The target was the phage gp6-like head-tail connector protein from Bacillaceae.

Target sequence: MATVEERVLNRLTKIPGVTSADVARWVGEATNESGITEGEESYLDNALVYLSLHLAYEEISTDAARYFTYTDRDETVDKTNVFENYSKLANQALRKYRYHRNGGTSITVTPERADHR

Starting minibinder sequence: SNLLPREFTPEQEEAFERLLAIFRAAAERLLDAIDAVGEDNKEAVAALEADYSRFVRRRLIEFFRWLKQQQ

Every effect described here rests on a computed assessment of a predicted complex; neither structures nor outcomes were measured.

## Design 1: Leu20 to Asn

The starting binder, the first incumbent, could not be placed reliably on the target, so its residues had no assignable contacts. Replacing Leu20 in its first helix with Asn was computed to be unfavorable. The variant's placement was also uncertain, and the loss of hydrophobic surface was only a possible explanation.

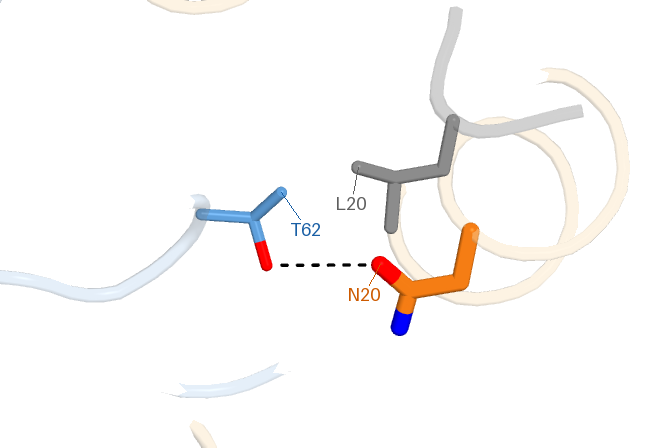
Binder Leu20 to Asn beside target Thr62, with the old side chain in gray, the new one in orange and target residues in blue. Throughout, dashed lines are the polar contacts of just the one model drawn; some don't hold up in repeat predictions, and the text doesn't count them.

## Design 2: Ala27 to Glu, Leu31 to Phe

Two replacements in the binder's first helix, Ala27 to Glu and Leu31 to Phe, added charge and bulk at positions without known partners. The design ranked lower than the incumbent. No dependable binding arrangement emerged, and the decline could not be assigned to either replacement alone.

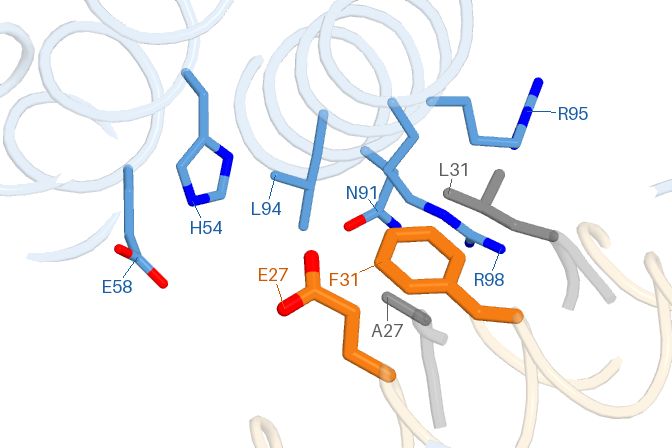
Binder Ala27 to Glu and Leu31 to Phe, with target His54, Glu58, Asn91, Leu94, Arg95 and Arg98.

## Design 3: Glu28 to Gln, Ser53 to Lys

Glu28 to Gln in the binder's first helix was paired with Ser53 to Lys in its second, neither original residue having defined contacts. This variant was predicted to bind more weakly. Both replacements made the binder more positive, but without a trustworthy complex the role of charge remained open.

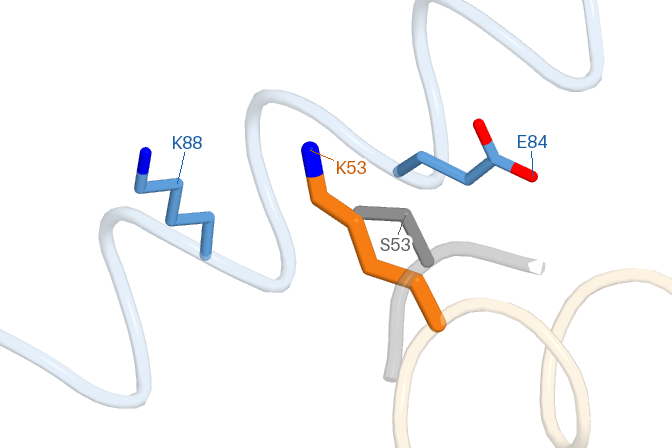
Binder Ser53 to Lys near target Glu84 and Lys88.

## Design 4: Leu31 to Ser, Tyr52 to Leu

Leu31 to Ser and Tyr52 to Leu each shrank a binder side chain with unresolved contacts, one in either helix. Together they were predicted to diminish binding. The binder still lacked a definite position; less surface for packing may have mattered, although the two effects could not be separated.

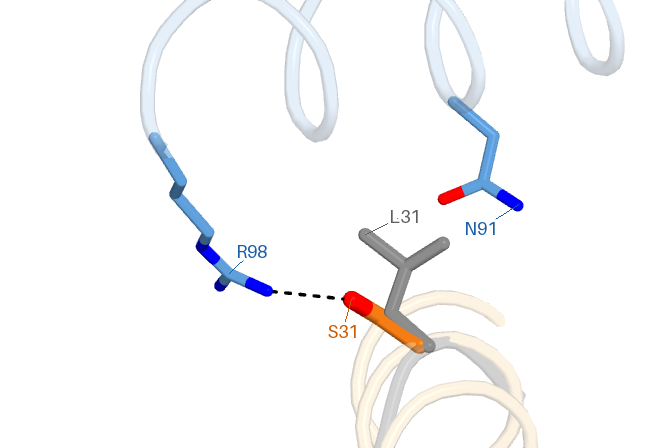
Binder Leu31 to Ser near target Asn91 and Arg98, with the old binder superimposed on the new pose.

## Design 5: Ile34 to Asp

Ile34, a hydrophobic residue with no established partner in the binder's first helix, was replaced with negatively charged Asp. The design ranked about level with the incumbent, which was retained. Since neither could be positioned with confidence, the tie said little about what this position would need in a formed interface.

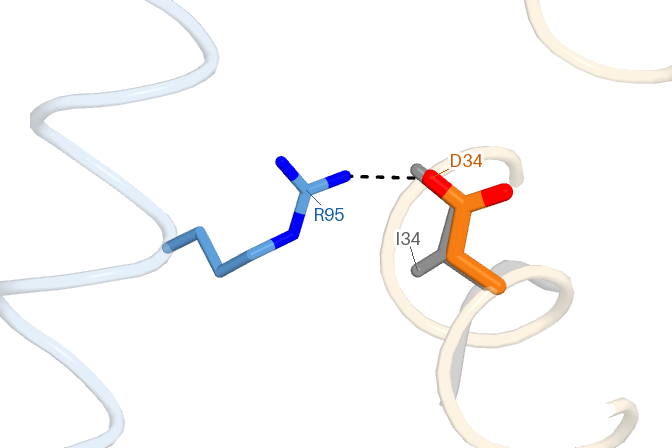
Binder Ile34 to Asp beside target Arg95.

## Design 6: Leu31 to Ala

Binder Leu31, still without assignable contacts, was shortened to Ala. Predicted binding was essentially unchanged, and the replacement was not adopted. Ala31 only grazed target Asn91, Leu94, Arg95 and Arg98, suggesting that its methyl group faced this helical patch but was too short to pack firmly against it.

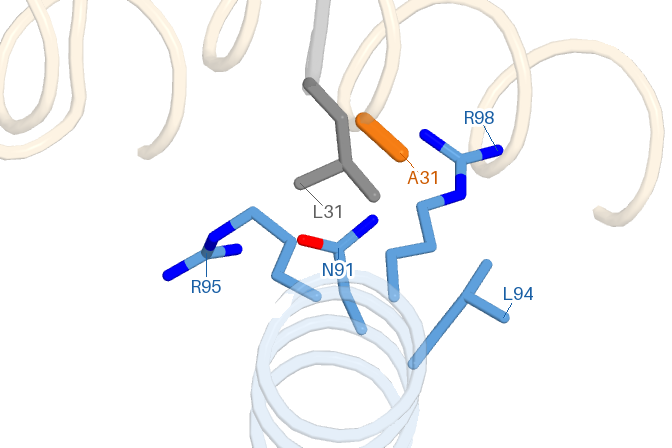
Binder Leu31 to Ala with target Asn91, Leu94, Arg95 and Arg98.

## Design 7: Leu4 to Lys

In the binder's N-terminal loop, Leu4, whose partners were undetermined, became Lys. The replacement was computed to be roughly neutral, so the starting sequence remained the incumbent. Lys4 lay against target Asp72 and formed a salt bridge with target Glu75. An ion pair on a flexible loop may have gained little in competition with water.

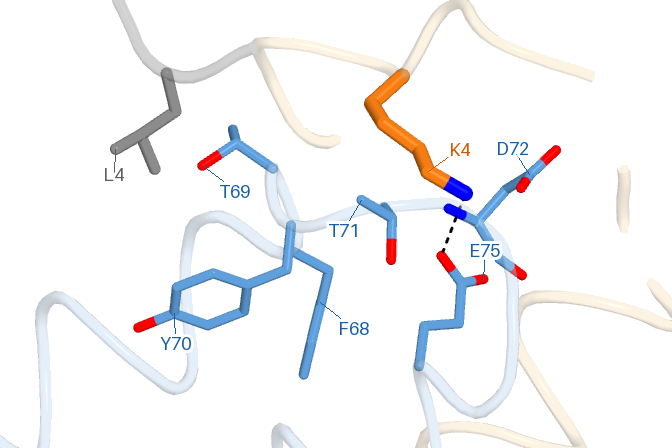
Binder Leu4 to Lys near target Phe68, Thr69, Tyr70, Thr71, Asp72 and Glu75, with the old binder superimposed on the new pose.

## Design 8: Leu20 to His

Binder Leu20, with no contacts yet defined, was replaced with His. This design ranked lower, and its position on the target was unresolved. Because Asn and His differ in size and shape but are both more polar than Leu, the two results suggested a preference for a hydrophobic side chain here.

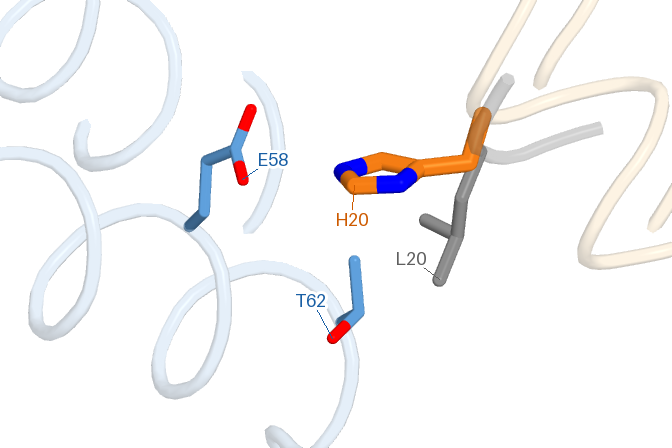
Binder Leu20 to His beside target Glu58 and Thr62.

## Design 9: Arg65 to Glu

Arg65 to Glu reversed a charge late in the binder's second helix, where the original residue had no identifiable partner. The design was predicted to bind far more tightly and became the incumbent.

The binder now had a defined placement, yet Glu65 merely brushed target Thr76, so its direct contacts did not explain the gain. The reversal may have eased longer-range repulsion from basic target residues or altered the binder's own conformation.

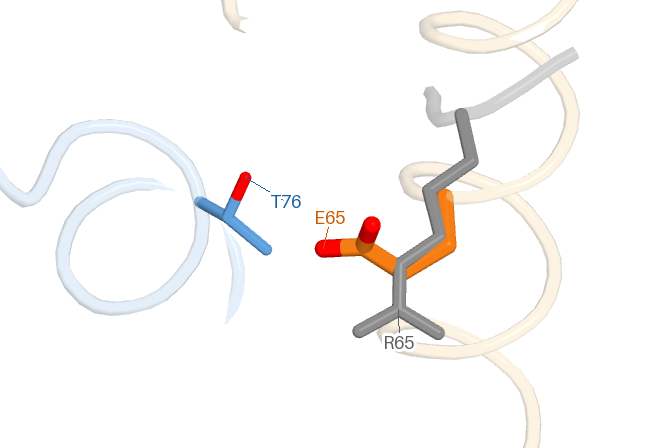
Binder Arg65 to Glu near target Thr76.

## Design 10: Val56 to Ile

In the second helix of the new incumbent, Val56 rested against target Phe83. Its replacement with Ile was computed to be favorable and was carried forward alongside Glu65. Ile56 kept the contact with target Phe83 and also reached target Glu84. The additional carbon probably filled the space between the helices more completely while preserving a branched, hydrophobic side chain.

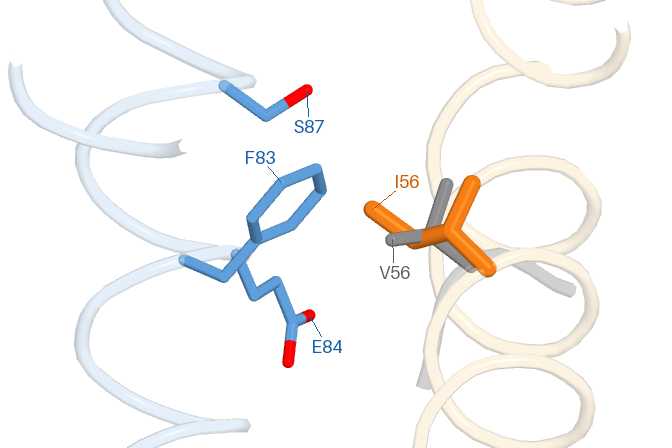
Binder Val56 to Ile with target Phe83, Glu84 and Ser87.

## Design 11: Phe8 to Leu

Phe8, a binder loop residue lying against target Arg66, was replaced with Leu. The design ranked far below the incumbent.

The binder shifted, and Leu8 met target Tyr70 through packing and a backbone hydrogen bond. Binder Phe64 left target Ala65 for Phe68 and Thr69, and binder Leu67 also reached Thr69. Meanwhile, binder Leu4 lost target Glu75 and binder Leu20 lost target Phe83. The flat aromatic ring, well suited to lying along an arginine, may have helped to fix the binder's orientation.

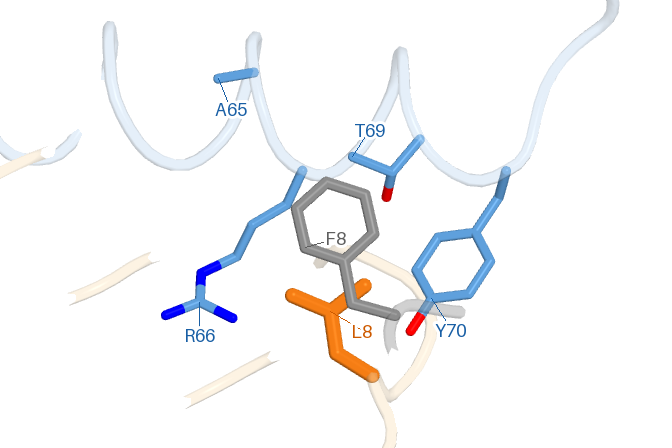
Binder Phe8 to Leu with target Ala65, Arg66, Thr69 and Tyr70.

## Design 12: Phe8 to Gly

Binder Phe8 to Gly removed altogether the side chain that touched target Arg66. This was predicted to diminish binding greatly. Gly8 made no persistent contact, and the binder moved, bringing its Arg6 close to the like-charged target Arg66. Binder Leu4, Leu20 and Ser53 lost their respective interactions with target Glu75, Phe83 and Glu84. With neither Leu nor Gly able to substitute, the ring itself appeared important.

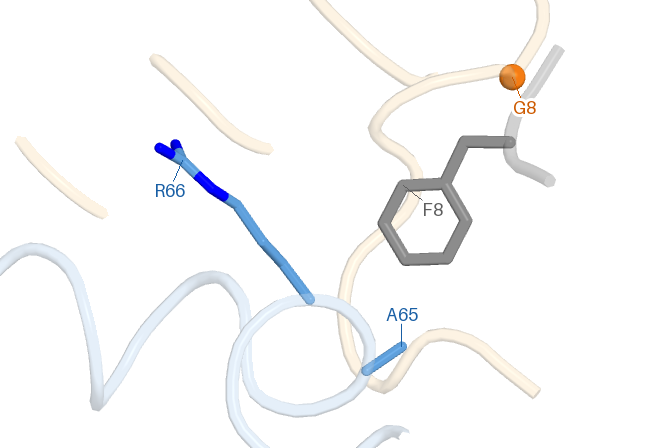
Binder Phe8 to Gly beside target Ala65 and Arg66.

## Design 13: Tyr52 to Gln

Tyr52 in the binder's second helix, hydrogen-bonded to target Ser87 and Asn91, was replaced with Gln. The change was computed to be strongly unfavorable. Gln52 retained only a glancing contact with target Asn91. Although Gln can form hydrogen bonds, it probably lacked the reach and broad, rigid surface of the aromatic residue.

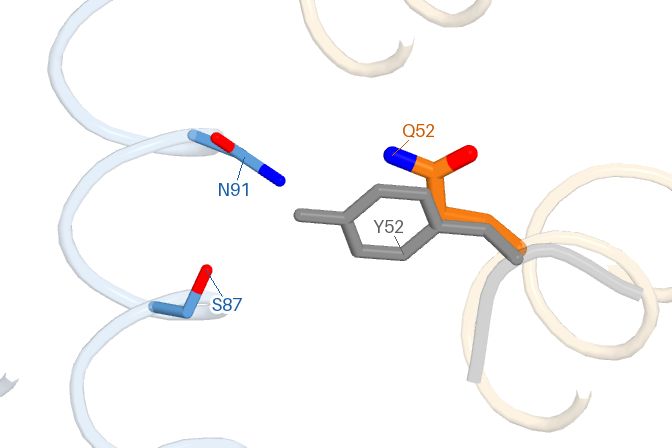
Binder Tyr52 to Gln with target Ser87 and Asn91.

## Design 14: Ile56 to Ser

Binder Ile56, which sat against target Phe83 and Glu84, became Ser. The variant was predicted to bind much more weakly.

Ser56 still touched target Phe83, but the binder was displaced. Its Arg24 gained a salt bridge with target Glu33, and its Arg57 packed against target Glu84, while its Leu4, Phe16 and Glu17 lost their interactions with target Glu75, Ala65 and Arg66, respectively. The order of Ile above Val and Ser far below Ile suggested that hydrophobic bulk here steadied the wider interface.

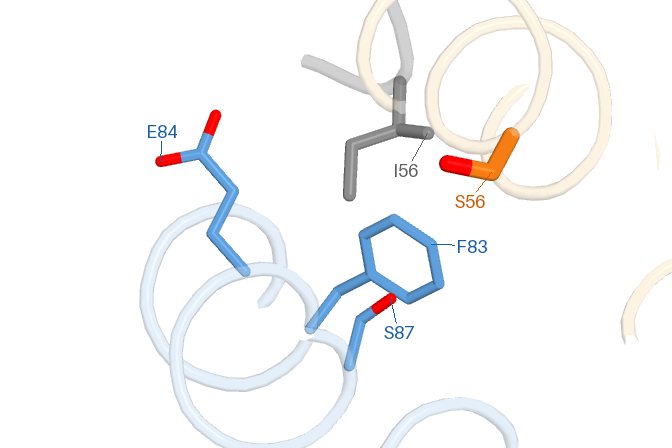
Binder Ile56 to Ser with target Phe83, Glu84 and Ser87.

## Design 15: Leu31 to Phe, Tyr52 to Trp

Leu31 to Phe and Tyr52 to Trp enlarged a side chain on each binder helix. Leu31 had contacted target Asn91, Leu94, Arg95 and Arg98, and Tyr52 had hydrogen-bonded to target Ser87 and Asn91. The pair was predicted to boost binding, and both joined Glu65 and Ile56 in the incumbent.

Phe31 lay against target Asn91, Leu94 and Arg95, while Trp52 packed against target Ser87 and Asn91 without the former hydrogen bonds. Target Arg98 switched its salt bridge from binder Asp32 to binder Glu28. Broader aromatic coverage of this target helix plausibly accounted for the gain, but neither replacement could be credited alone. Phe31 had also appeared in the lower-ranking Design 2, with a different accompanying replacement and background.

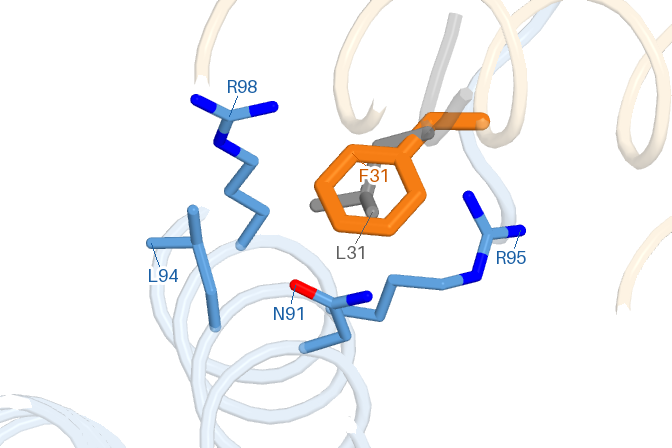
Binder Leu31 to Phe with target Asn91, Leu94, Arg95 and Arg98.

## Design 16: Glu39 to Trp

Glu39, in the loop joining the binder's helices, formed a salt bridge with target Arg95. With Trp in its place, the design ranked lower. Trp39 packed against the same arginine; elsewhere, binder Phe16 gained contact with target Phe83 as binder Ile56 lost it, and binder Glu65 hydrogen-bonded to target Thr76. Aromatic packing apparently did not compensate for the missing charge pair, though the other rearrangements may have contributed.

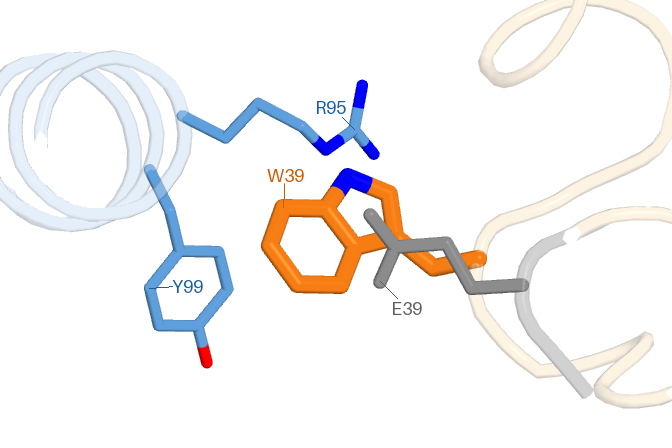
Binder Glu39 to Trp near target Arg95 and Tyr99.

## Design 17: Glu39 to Lys, Leu60 to Gln

Binder Glu39, paired with target Arg95, became Lys, while Leu60, which contacted target Thr80 and Phe83 from the binder's second helix, became Gln. The combination was computed to be highly unfavorable, and the binder could no longer be placed reliably. Repulsion from the arginine and loss of hydrophobic packing were both plausible causes, with their shares unknown.

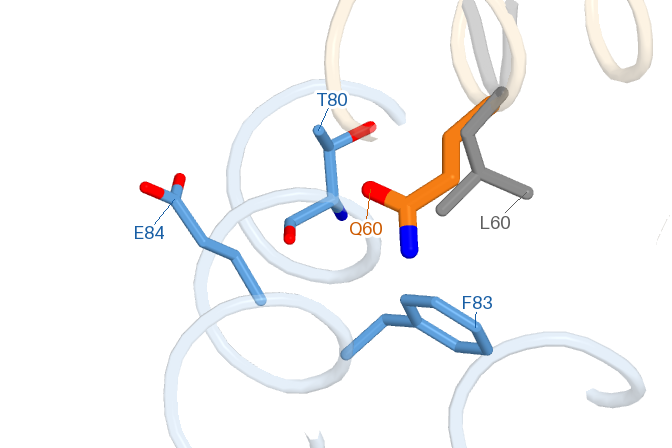
Binder Leu60 to Gln near target Thr80, Phe83 and Glu84, with the variant superimposed on the earlier design's pose.

## Design 18: Leu20 to Lys, Leu67 to Glu

Leu20 to Lys and Leu67 to Glu put charges in place of two binder leucines. Leu20 had rested against target Thr62 and Phe83, whereas Leu67, late in the second helix, had no consistent target partner. The design was predicted to bind far more weakly and lost its defined placement. A charge at the hydrophobic contact of position 20 was the likelier cause, in keeping with the Asn and His variants, but an effect of Glu67 could not be excluded.

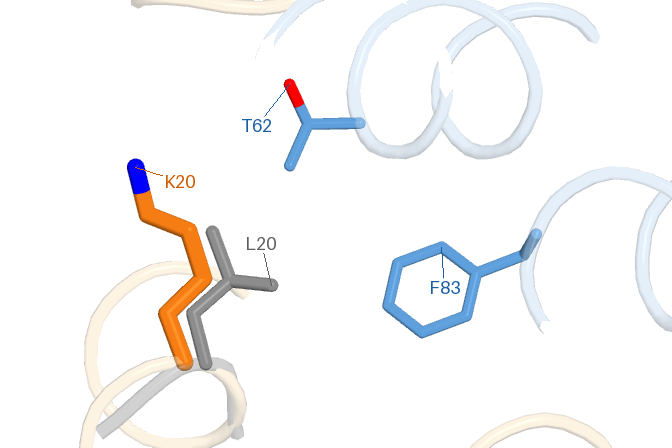
Binder Leu20 to Lys near target Thr62 and Phe83, with the variant superimposed on the earlier design's pose.

## Design 19: Ser53 to Asp

Binder Ser53, which touched target Glu84 and hydrogen-bonded to it, was replaced with Asp. The design ranked much lower than the incumbent. Asp53 instead lay against target Lys88 and formed a salt bridge with it. That ion pair seemingly could not offset losing the hydrogen bond and placing a negative charge near the target's glutamate.

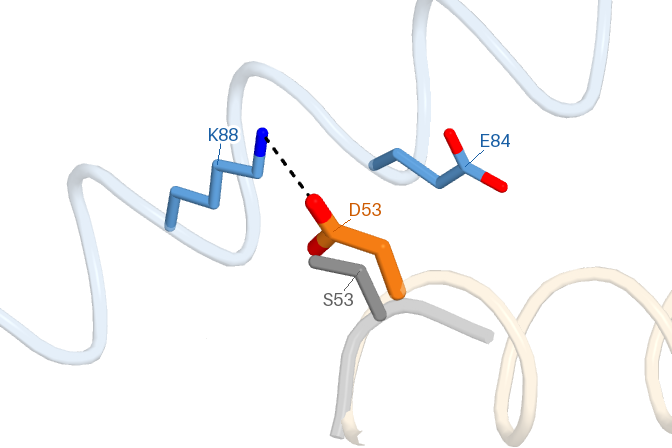
Binder Ser53 to Asp with target Glu84 and Lys88.

## The resulting binder and the target's preferences

Design 15 was the best overall, carrying Leu31 to Phe, Tyr52 to Trp, Val56 to Ile and Arg65 to Glu. It ranked far higher than the starting binder, and its interface was predicted with confidence.

Final minibinder sequence: SNLLPREFTPEQEEAFERLLAIFRAAAERLFDAIDAVGEDNKEAVAALEADWSRFIRRRLIEFFEWLKQQQ

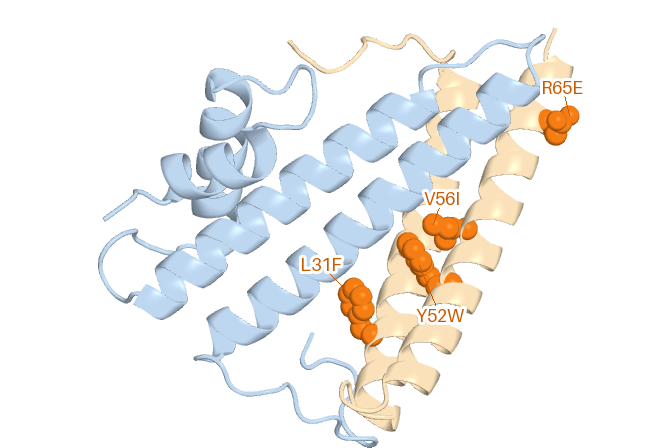
The whole final complex, with the target in pale blue, the binder in pale orange and the side chains that differ from the start as orange spheres.

The predictions favored a hydrophobic center around target Phe83, formed by binder Leu20, Phe23, Ile56 and Leu60, with Ile preferred to Val at position 56. Aromatic residues flanked it. On one side, binder Phe8 and Phe16 lay against target Arg66, and binder Phe64 met target Ala65, Thr76 and Lys79. On the other, binder Phe31 and Trp52, favored as a pair, covered the target helix from Ser87 to Arg95.

Complementary charges surrounded this packing, although most were not tested individually. Binder Glu13 and Glu17 paired with target Arg66, binder Glu28 with target Arg98, and binder Asp35 and Glu39 with target Arg95. Binder Arg24 and Arg57 met target Glu58 and Glu84, respectively. The predictions also favored a small, neutral hydrogen-bond donor at binder position 53 and, strongly, Glu over Arg at position 65, for reasons the contacts left unexplained.

The binder changes to avoid, by these predictions, were polar residues at positions 20 and 56 and possibly 60, loss of the aromatic ring at 8 or 52, loss of the acid at 39, and introduction of an acid at 53.